The target is a bacterial DUF4258 domain-containing protein.

Target sequence: MPTFLSYKEDKMSSFEPPYFEIVTPLGIKVRTTLSHWTKIITIKHPIMAGQENIVKQTLQFPTEIRRSKTDLDVYLYYKYQLPYFVCVVAKHLNRDGFIITAYRTNNIKRGDLIWTT

Starting binder sequence: QKELSAEEFAELEEYRAFLQHMTRRLEEKIEELAKEGGSDDGAEEMEILKDLLEMFQEWAKEFEELLQ

Here is the predicted structure of the unmutated complex.
Amino acid sequence: MPTFLSYKEDKMSSFEPPYFEIVTPLGIKVRTTLSHWTKIITIKHPIMAGQENIVKQTLQFPTEIRRSKTDLDVYLYYKYQLPYFVCVVAKHLNRDGFIITAYRTNNIKRGDLIWTT
Amino acid sequence: QKELSAEEFAELEEYRAFLQHMTRRLEEKIEELAKEGGSDDGAEEMEILKDLLEMFQEWAKEFEELLQ
Repeated sequence: MPTFLSYKEDKMSSFEPPYFEIVTPLGIKVRTTLSHWTKIITIKHPIMAGQENIVKQTLQFPTEIRRSKTDLDVYLYYKYQLPYFVCVVAKHLNRDGFIITAYRTNNIKRGDLIWTT
Repeated sequence: QKELSAEEFAELEEYRAFLQHMTRRLEEKIEELAKEGGSDDGAEEMEILKDLLEMFQEWAKEFEELLQ
């Protein structure tokens, strides 16, 4: 049985293994777990069910990245997917990030633009 | 659960303190936005902050289950 500390090599993270993780243009390794992804697609944003690949692409090759004014560690990764955008919202903690939520939107209106293609 | 070294105990306490700190700060920010009352930008920020709070609450639950 692995010990608690062997799971915590990347201090200040979930103990659940990553479902997927992507290094973004900001040099941050953003990840999610299966349990959290399942909450997103069953409770929060069901339209995202089966959309893991576009979420990965949005993190890896965003159209633009914006920084939340309310929480300076929260970043919004947008990718244009005619006729809408996909937004992946992540909390950055040190050199890691964790997906808070993901959804489709027609509007990019929040946060400060910090990166664009 | 056998014995923990002083270092292992300190790391567990550090993680617990981190989760408590993040939870407290999110609750305060959510209360602050609720007092501002009804901007459309505030409602969307509120939803994101609540999702993040729930994420840290799940980490805390996972942590306590491992300690059993």

All structures and outcomes described here are computed predictions, and none has been measured in an experiment.

Problem 1. The starting binder, our first template, receives Y15→N, F18→I and E54→W. Y15 lies against target M12 and F15 and hydrogen-bonds to the S13 backbone, F18 touches target M12, and E54 forms salt bridges with target K39 and K44. How does this trial fare?

Solution. It is predicted to bind worse, so the template stays. The binder shifts: N15 only grazes target M12, I18 meets target K8, E9 and M12, and W54 rests on target K39, I43 and K44. The new contacts probably cannot repay the lost tyrosine interactions and salt bridges.

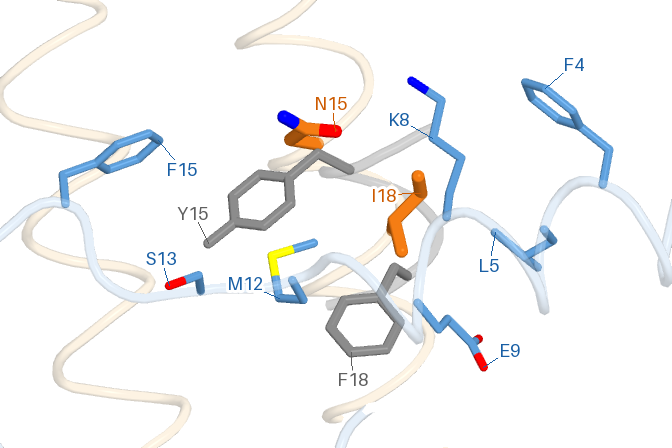
Y15→N and F18→I near target K8, E9, M12, S13 and F15, with old side chains gray, new ones orange and target residues blue. These views use one predicted model apiece and draw its polar contacts as dashes; the discussion ignores those that don't recur across predictions.

Problem 2. In the binder's second helix, E45 hydrogen-bonds to target T70 and pairs with target R110. What does E45→D do?

Solution. The calculation favors it, and it enters the template. D45 keeps the hydrogen bond and nestles against target T70, giving up the R110 salt bridge. Shorter by one methylene, aspartate may fit beside the threonine at less cost in flexibility.

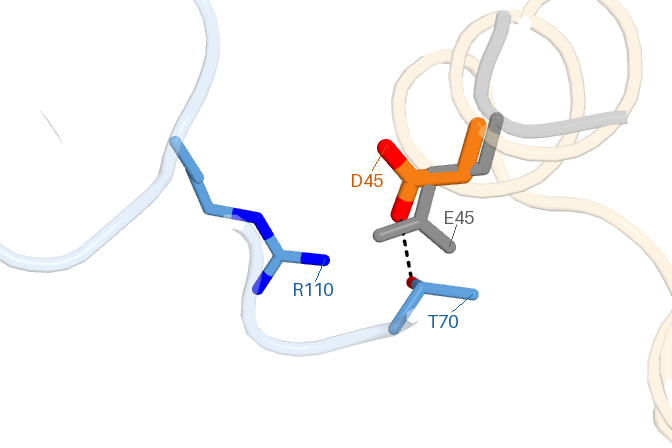
E45→D with target T70 and R110.

Problem 3. K29, in the binder's first helix, leans on target T70. What follows from K29→R?

Solution. Predicted binding is about the same, and the template keeps lysine. Arginine touches the same threonine, suggesting that either long, positive side chain serves.

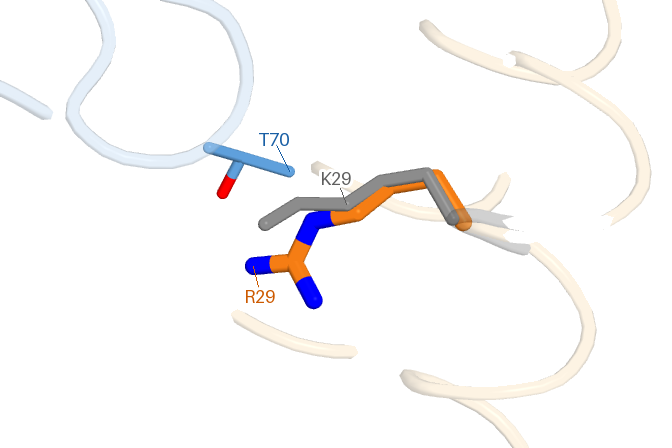
K29→R beside target T70.

Problem 4. This trial combines E44→N, W59→A and E62→A. E44 has no steady partner, W59 touches target S13, S14 and F98, and E62 hydrogen-bonds to target S14 and the backbone of F15 and E16. How does the complex respond?

Solution. The mutations are predicted to destabilize it and are dropped. N44 still has no partner, while A59 touches target M12 and A62 target F15. Alanine supplies neither a broad ring nor side-chain hydrogen bonds, which likely explains the loss.

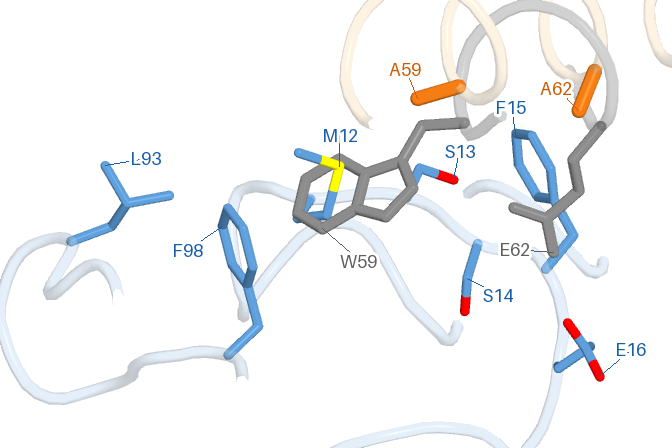
W59→A and E62→A with target M12 through E16, L93 and F98.

Problem 5. Consider S5→L, M55→V and E58→A. S5 makes no lasting contact, M55 touches target H36 and F98, and E58 hydrogen-bonds to target H36 and pairs with K39. What is the result?

Solution. The variant is predicted to bind better and becomes the template. Binder L5 and A58 have no steady partners, and V55 retains target F98. Binder L52 and F56 now reach F98 too, and W59 reaches target M12. Compact valine may let its neighbors settle closer, though no mutation can be credited alone.

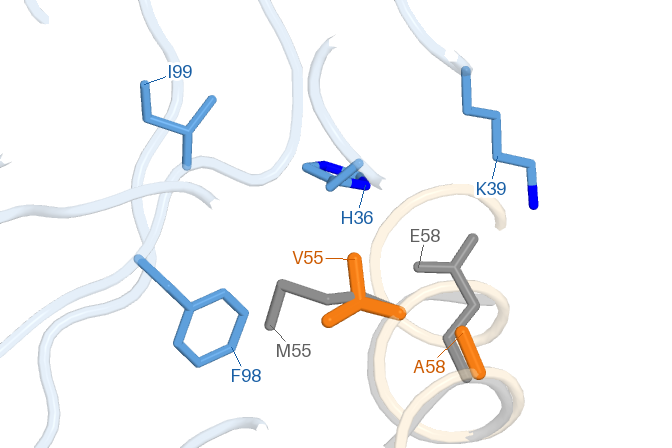
M55→V and E58→A near target H36, K39 and F98.

Problem 6. K2, at the start of the binder's first helix, has no regular contact with the target. What does the charge reversal K2→E bring?

Solution. The calculation is essentially indifferent, and the template stands. Binder F18 picks up target L93, but E2 finds no partner, so its charge probably matters little.

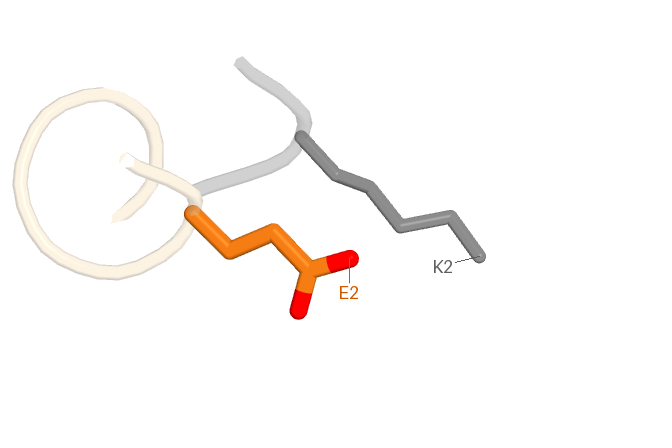
K2→E, with no target residue near enough to draw.

Problem 7. The mutations are A10→L, E14→H and L52→N. A10 and E14 lack steady contacts, while L52 sits against target K91, F98 and I100. How do they fare together?

Solution. They are predicted to stabilize the complex, and all join the template. N52 hydrogen-bonds to target K91 and still touches I100, H14 brushes target K11, and L10 remains free. Binder E44 gains target Y103 and K109, and I48 gains target I100. An amide plausibly suits the lysine's polar tip better than leucine does, although this trial does not isolate it.

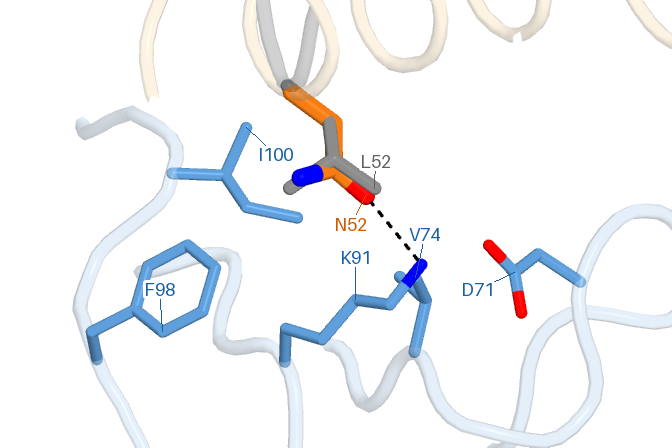
L52→N among target D71, V74, K91, F98 and I100.

Problem 8. Binder E8 touches target L5, K29 forms a salt bridge with target D71, and L66 rests on target F15. What comes of E8→F, K29→R and L66→F?

Solution. Predicted binding hardly moves, so none is kept. F8 has no steady partner, R29 hydrogen-bonds to the target T70 backbone, and F66 stays on target F15. The changes at 29 and 66 look like even trades.

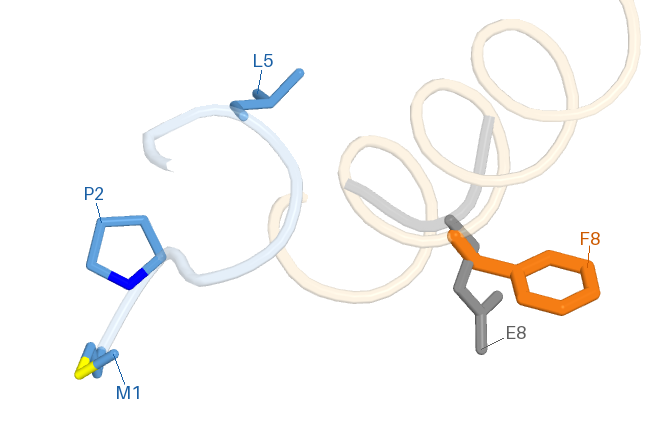
E8→F near target M1, P2 and L5.

Problem 9. Take E11→D, F18→Y and V55→F. E11 touches target L5 and pairs with K11, F18 meets target M12, and V55 meets target F98. What does the calculation say?

Solution. It strongly disfavors the variant, which is discarded. The binder cannot be placed reliably, so contacts offer no explanation. Crowding by a rigid ring at 55, where methionine and valine both fit, is one possibility.

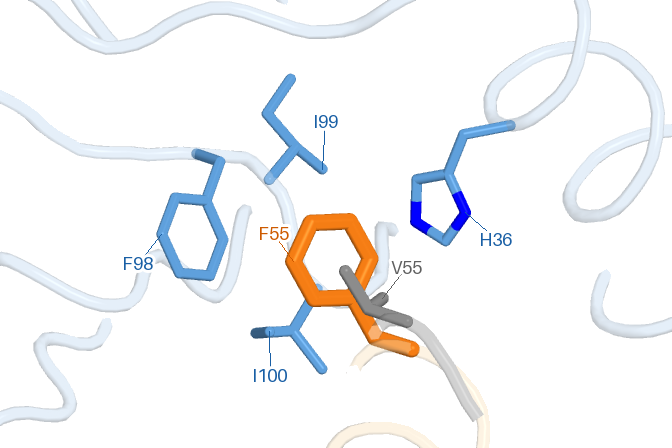
V55→F with target H36, F98, I99 and I100.

Problem 10. Binder D45 now hydrogen-bonds to target T70 and forms a salt bridge with target K109. What is the effect of D45→H?

Solution. The mutant is predicted to bind far worse, and aspartate stays. No dependable arrangement of the complex emerges. Histidine is bulkier and lacks the negative charge, so this site appears to prefer a small acid.

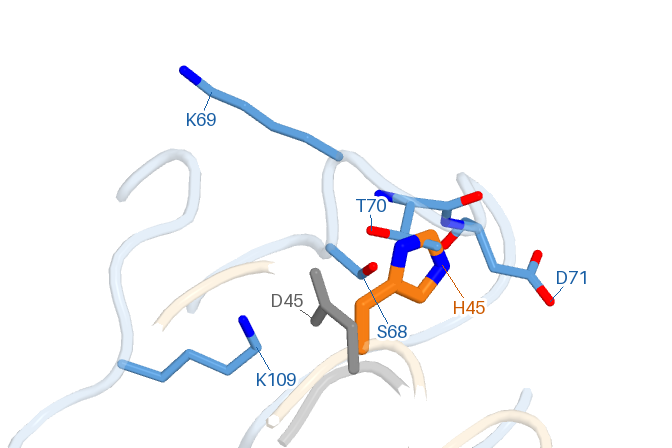
D45→H, laid onto the template's pose, near target T70, D71 and K109.

Problem 11. This trial makes D45→E, E54→I and L66→H. D45 engages target T70 and K109, E54 pairs with target K39 and K44, and L66 touches target F15. How does it compare?

Solution. It is disfavored by the calculation and set aside. E45 keeps the hydrogen bond to target T70 but loses K109, I54 only skims target K39, and H66 remains on target F15. Binder E44 and E47 gain salt bridges to target R110 and K44, respectively, apparently too little to replace those lost.

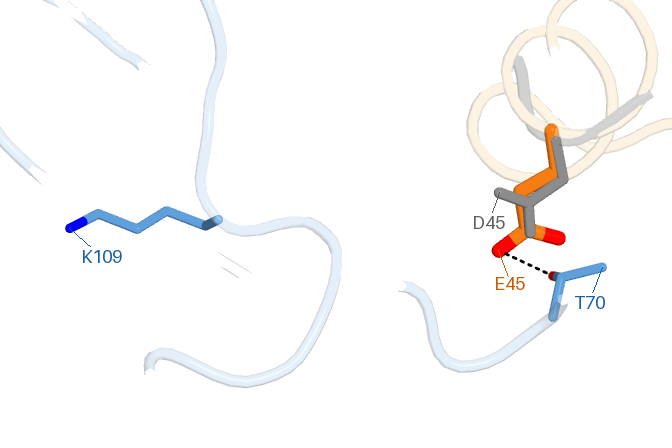
D45→E with target T70 and K109.

Problem 12. Binder K29 pairs with target D71. What happens with K29→Y?

Solution. The mutation is predicted to destabilize the complex greatly, so lysine remains. Y29 lies against target D71 without a salt bridge, and the binder shifts, losing first-helix contacts with target L5, M12 and S13. Since arginine is tolerated, the position seems to need a flexible, positive side chain.

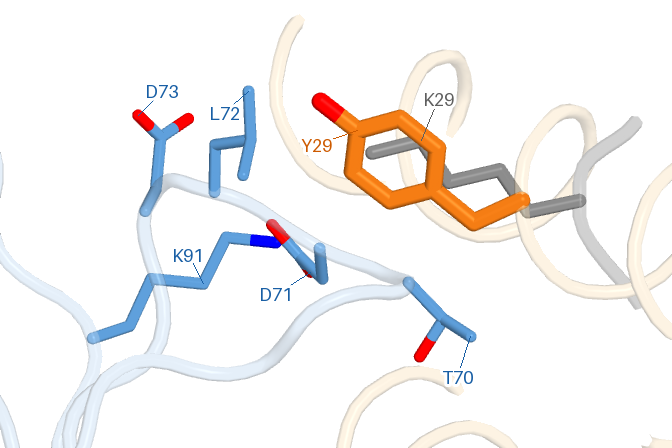
K29→Y near target T70, D71, D73 and K91.

Problem 13. Here E8→F and K29→R accompany A58→D. E8 touches target L5, K29 pairs with target D71, and A58 has no steady partner. What is the outcome?

Solution. Predicted binding stays level, and the template is unchanged. F8 meets target F4, R29 hydrogen-bonds to the target T70 backbone, and D58 pairs with target K39. That salt bridge may add little because binder E54 already engages the same lysine.

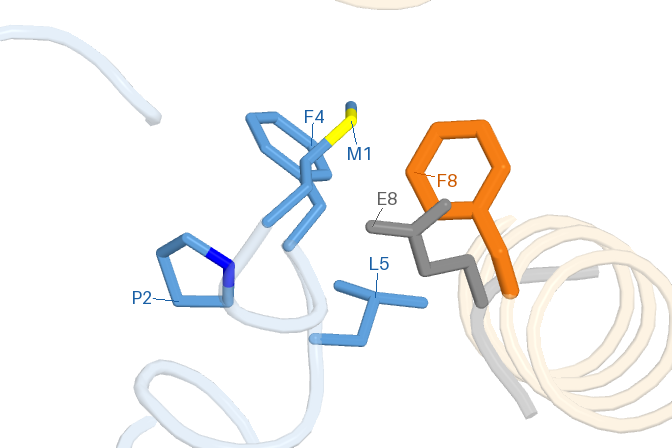
E8→F with target P2, F4 and L5.

Problem 14. Binder L66 lies against target F15. How does L66→F fare alone?

Solution. The calculation has no clear preference, and leucine stays. F66 touches the same target ring, while binder E11 gains target F4 and E62 loses its hydrogen bond to the target E16 backbone. Either hydrophobic side chain seems adequate.

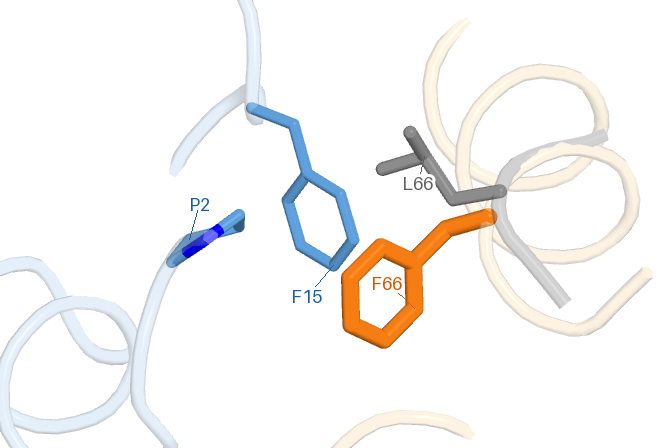
L66→F beside target P2 and F15.

Problem 15. Consider E47→Y, N52→I and E54→W. E47 grazes target H45, N52 hydrogen-bonds to target K91 and touches I100, and E54 pairs with target K39 and K44. What is predicted?

Solution. This variant is predicted to bind much worse and is dropped. Y47 has no steady partner, I52 touches target K91 and I100 without the hydrogen bond, and W54 lies on target H36, K39 and K44. Binder I48 loses target V89 and I100. Replacing polar partners of lysines with hydrophobic bulk is a likely cause.

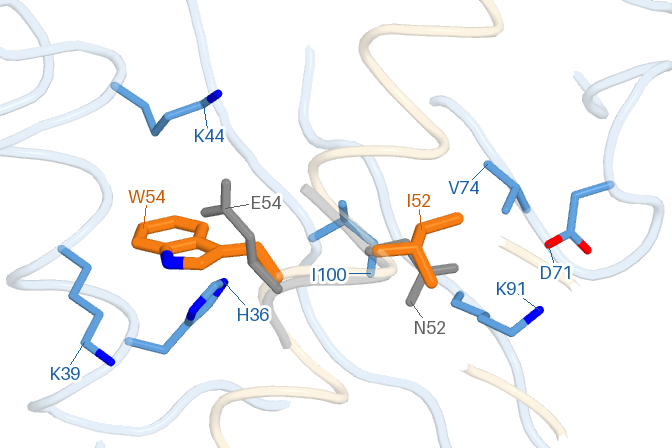
N52→I and E54→W with target H36, K39, K44, K91 and I100.

Problem 16. Binder L26 lightly contacts target D71 and K91, L49 rests on target T70, and E62 hydrogen-bonds to the target's S14 to E16 loop. What do L26→R, L49→F and E62→Y do?

Solution. The calculation heavily disfavors them, and the template holds. Without a trustworthy pose, the cause is uncertain. Tyrosine may fail to reproduce the carboxylate's hydrogen bonds, or either other mutation may crowd the interface.

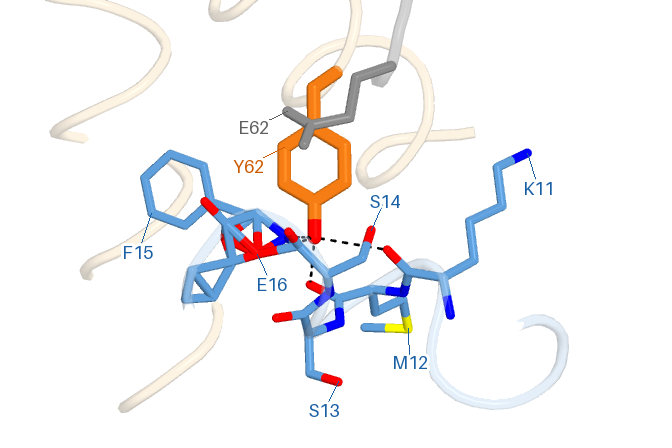
E62→Y beside target K11 through E16.

Problem 17. The trial is Y15→D, M22→Y and D51→Y. Y15 touches target K11 and F15 and hydrogen-bonds to the S13 backbone, M22 brushes target K91, and D51 pairs with target K44. Where does it land?

Solution. Far worse binding is predicted, and nothing is carried forward. The modelled complex is too uncertain to assign contacts. Removing both the ring at 15 and the charge at 51 could weaken the hold of both helices.

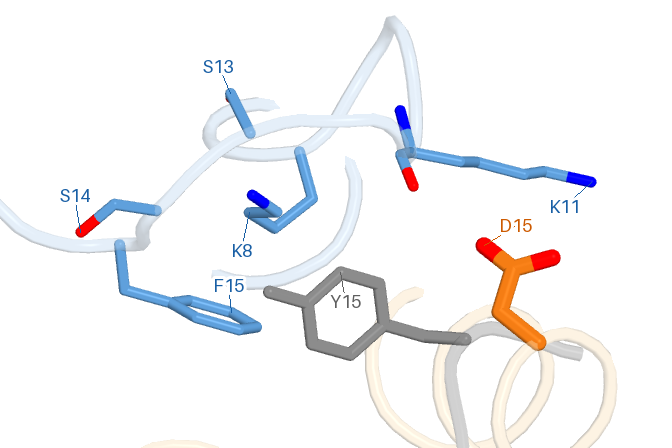
Y15→D, overlaid on the template's pose, near target K11, S13 and F15.

Problem 18. Take E44→D, N52→E and F56→S. E44 hydrogen-bonds to target Y103 and touches K109, N52 hydrogen-bonds to target K91, and F56 lies against target K91 and F98. How does the complex fare?

Solution. The set is predicted to destabilize it and is not kept. D44 retains only target K109, and S56 has no steady contact. E52 pairs with target K91 but sits near the like-charged target D71. That repulsion and the missing aromatic ring may outweigh the new salt bridge.

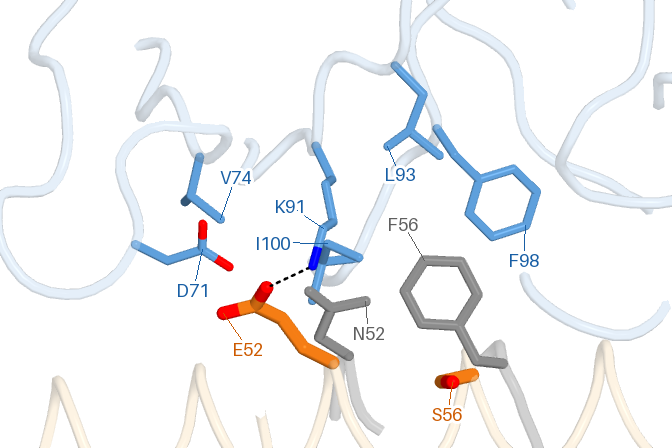
N52→E and F56→S with target D71, K91, F98 and I100.

Problem 19. Binder E11 contacts target L5 and K11, D45 engages target T70 and K109, and E47 skims target H45. What results from E11→W, D45→Y and E47→Y?

Solution. They are strongly disfavored by the calculation, leaving the template in place. No reliable pose is available to explain why. A ring replacing D45 echoes the histidine trial and might suffice, though the other mutations may contribute.

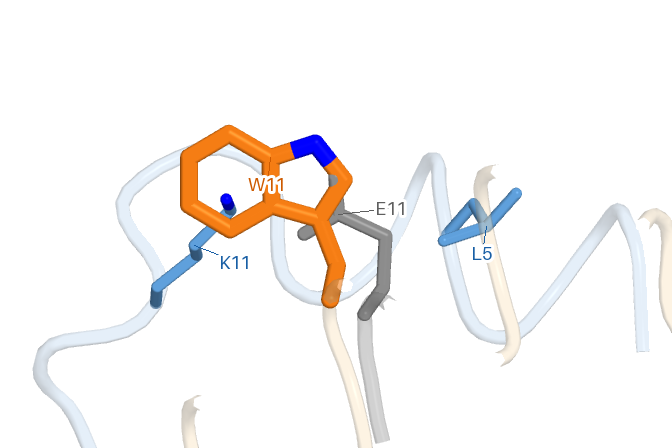
E11→W, placed on the template's pose, with target L5 and K11.

The best design comes from trial 7 and is predicted to bind far better than the start, with a confidently modelled interface. It carries S5→L, A10→L, E14→H, E45→D, L52→N, M55→V and E58→A, of which only E45→D is tested alone.

Final binder sequence: QKELLAEEFLELEHYRAFLQHMTRRLEEKIEELAKEGGSDDGAEDMEILKDNLEVFQAWAKEFEELLQ

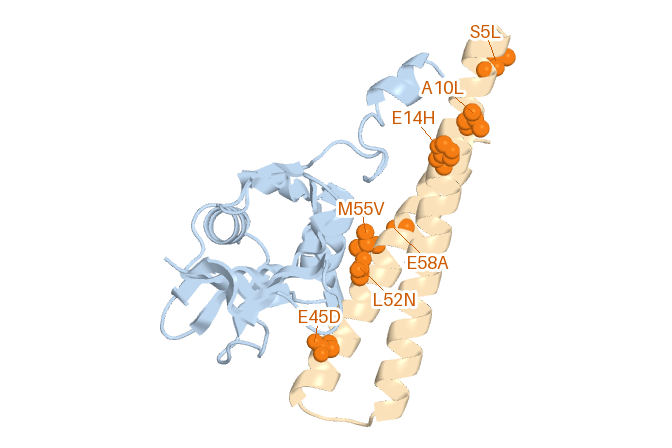
The final complex, with the target pale blue, the binder pale orange and side chains that differ from the start as orange spheres.

Against this target, the predictions favor a hydrophobic center with well-matched polar partners around it. Binder I48 covers target V89 and I100, while a compact V55 and aromatic F56 and W59 gather on target F98. Beside them, a neutral amide at 52 can hydrogen-bond to target K91 without repelling target D71. The target's K11 to E16 loop is held by binder aromatics at 15, 18, 59 and 63, and by the hydrogen bonds of binder E62.

The clearest preferences, each supported by single mutations, are a short acid at binder position 45, facing target T70 and K109, and lysine or arginine at 29, near target T70 and D71. Combined mutations also suggest keeping acids at 51 and 54, opposite the target's K39 and K44 pair. Binder positions 2, 8 and 58 appear tolerant, and 66 accepts leucine or phenylalanine. The predictions argue against rings at 29 or 45 and, less directly, against hydrophobic replacements at 54, removing the acid at 62, or shrinking the aromatics at 15, 56 and 59.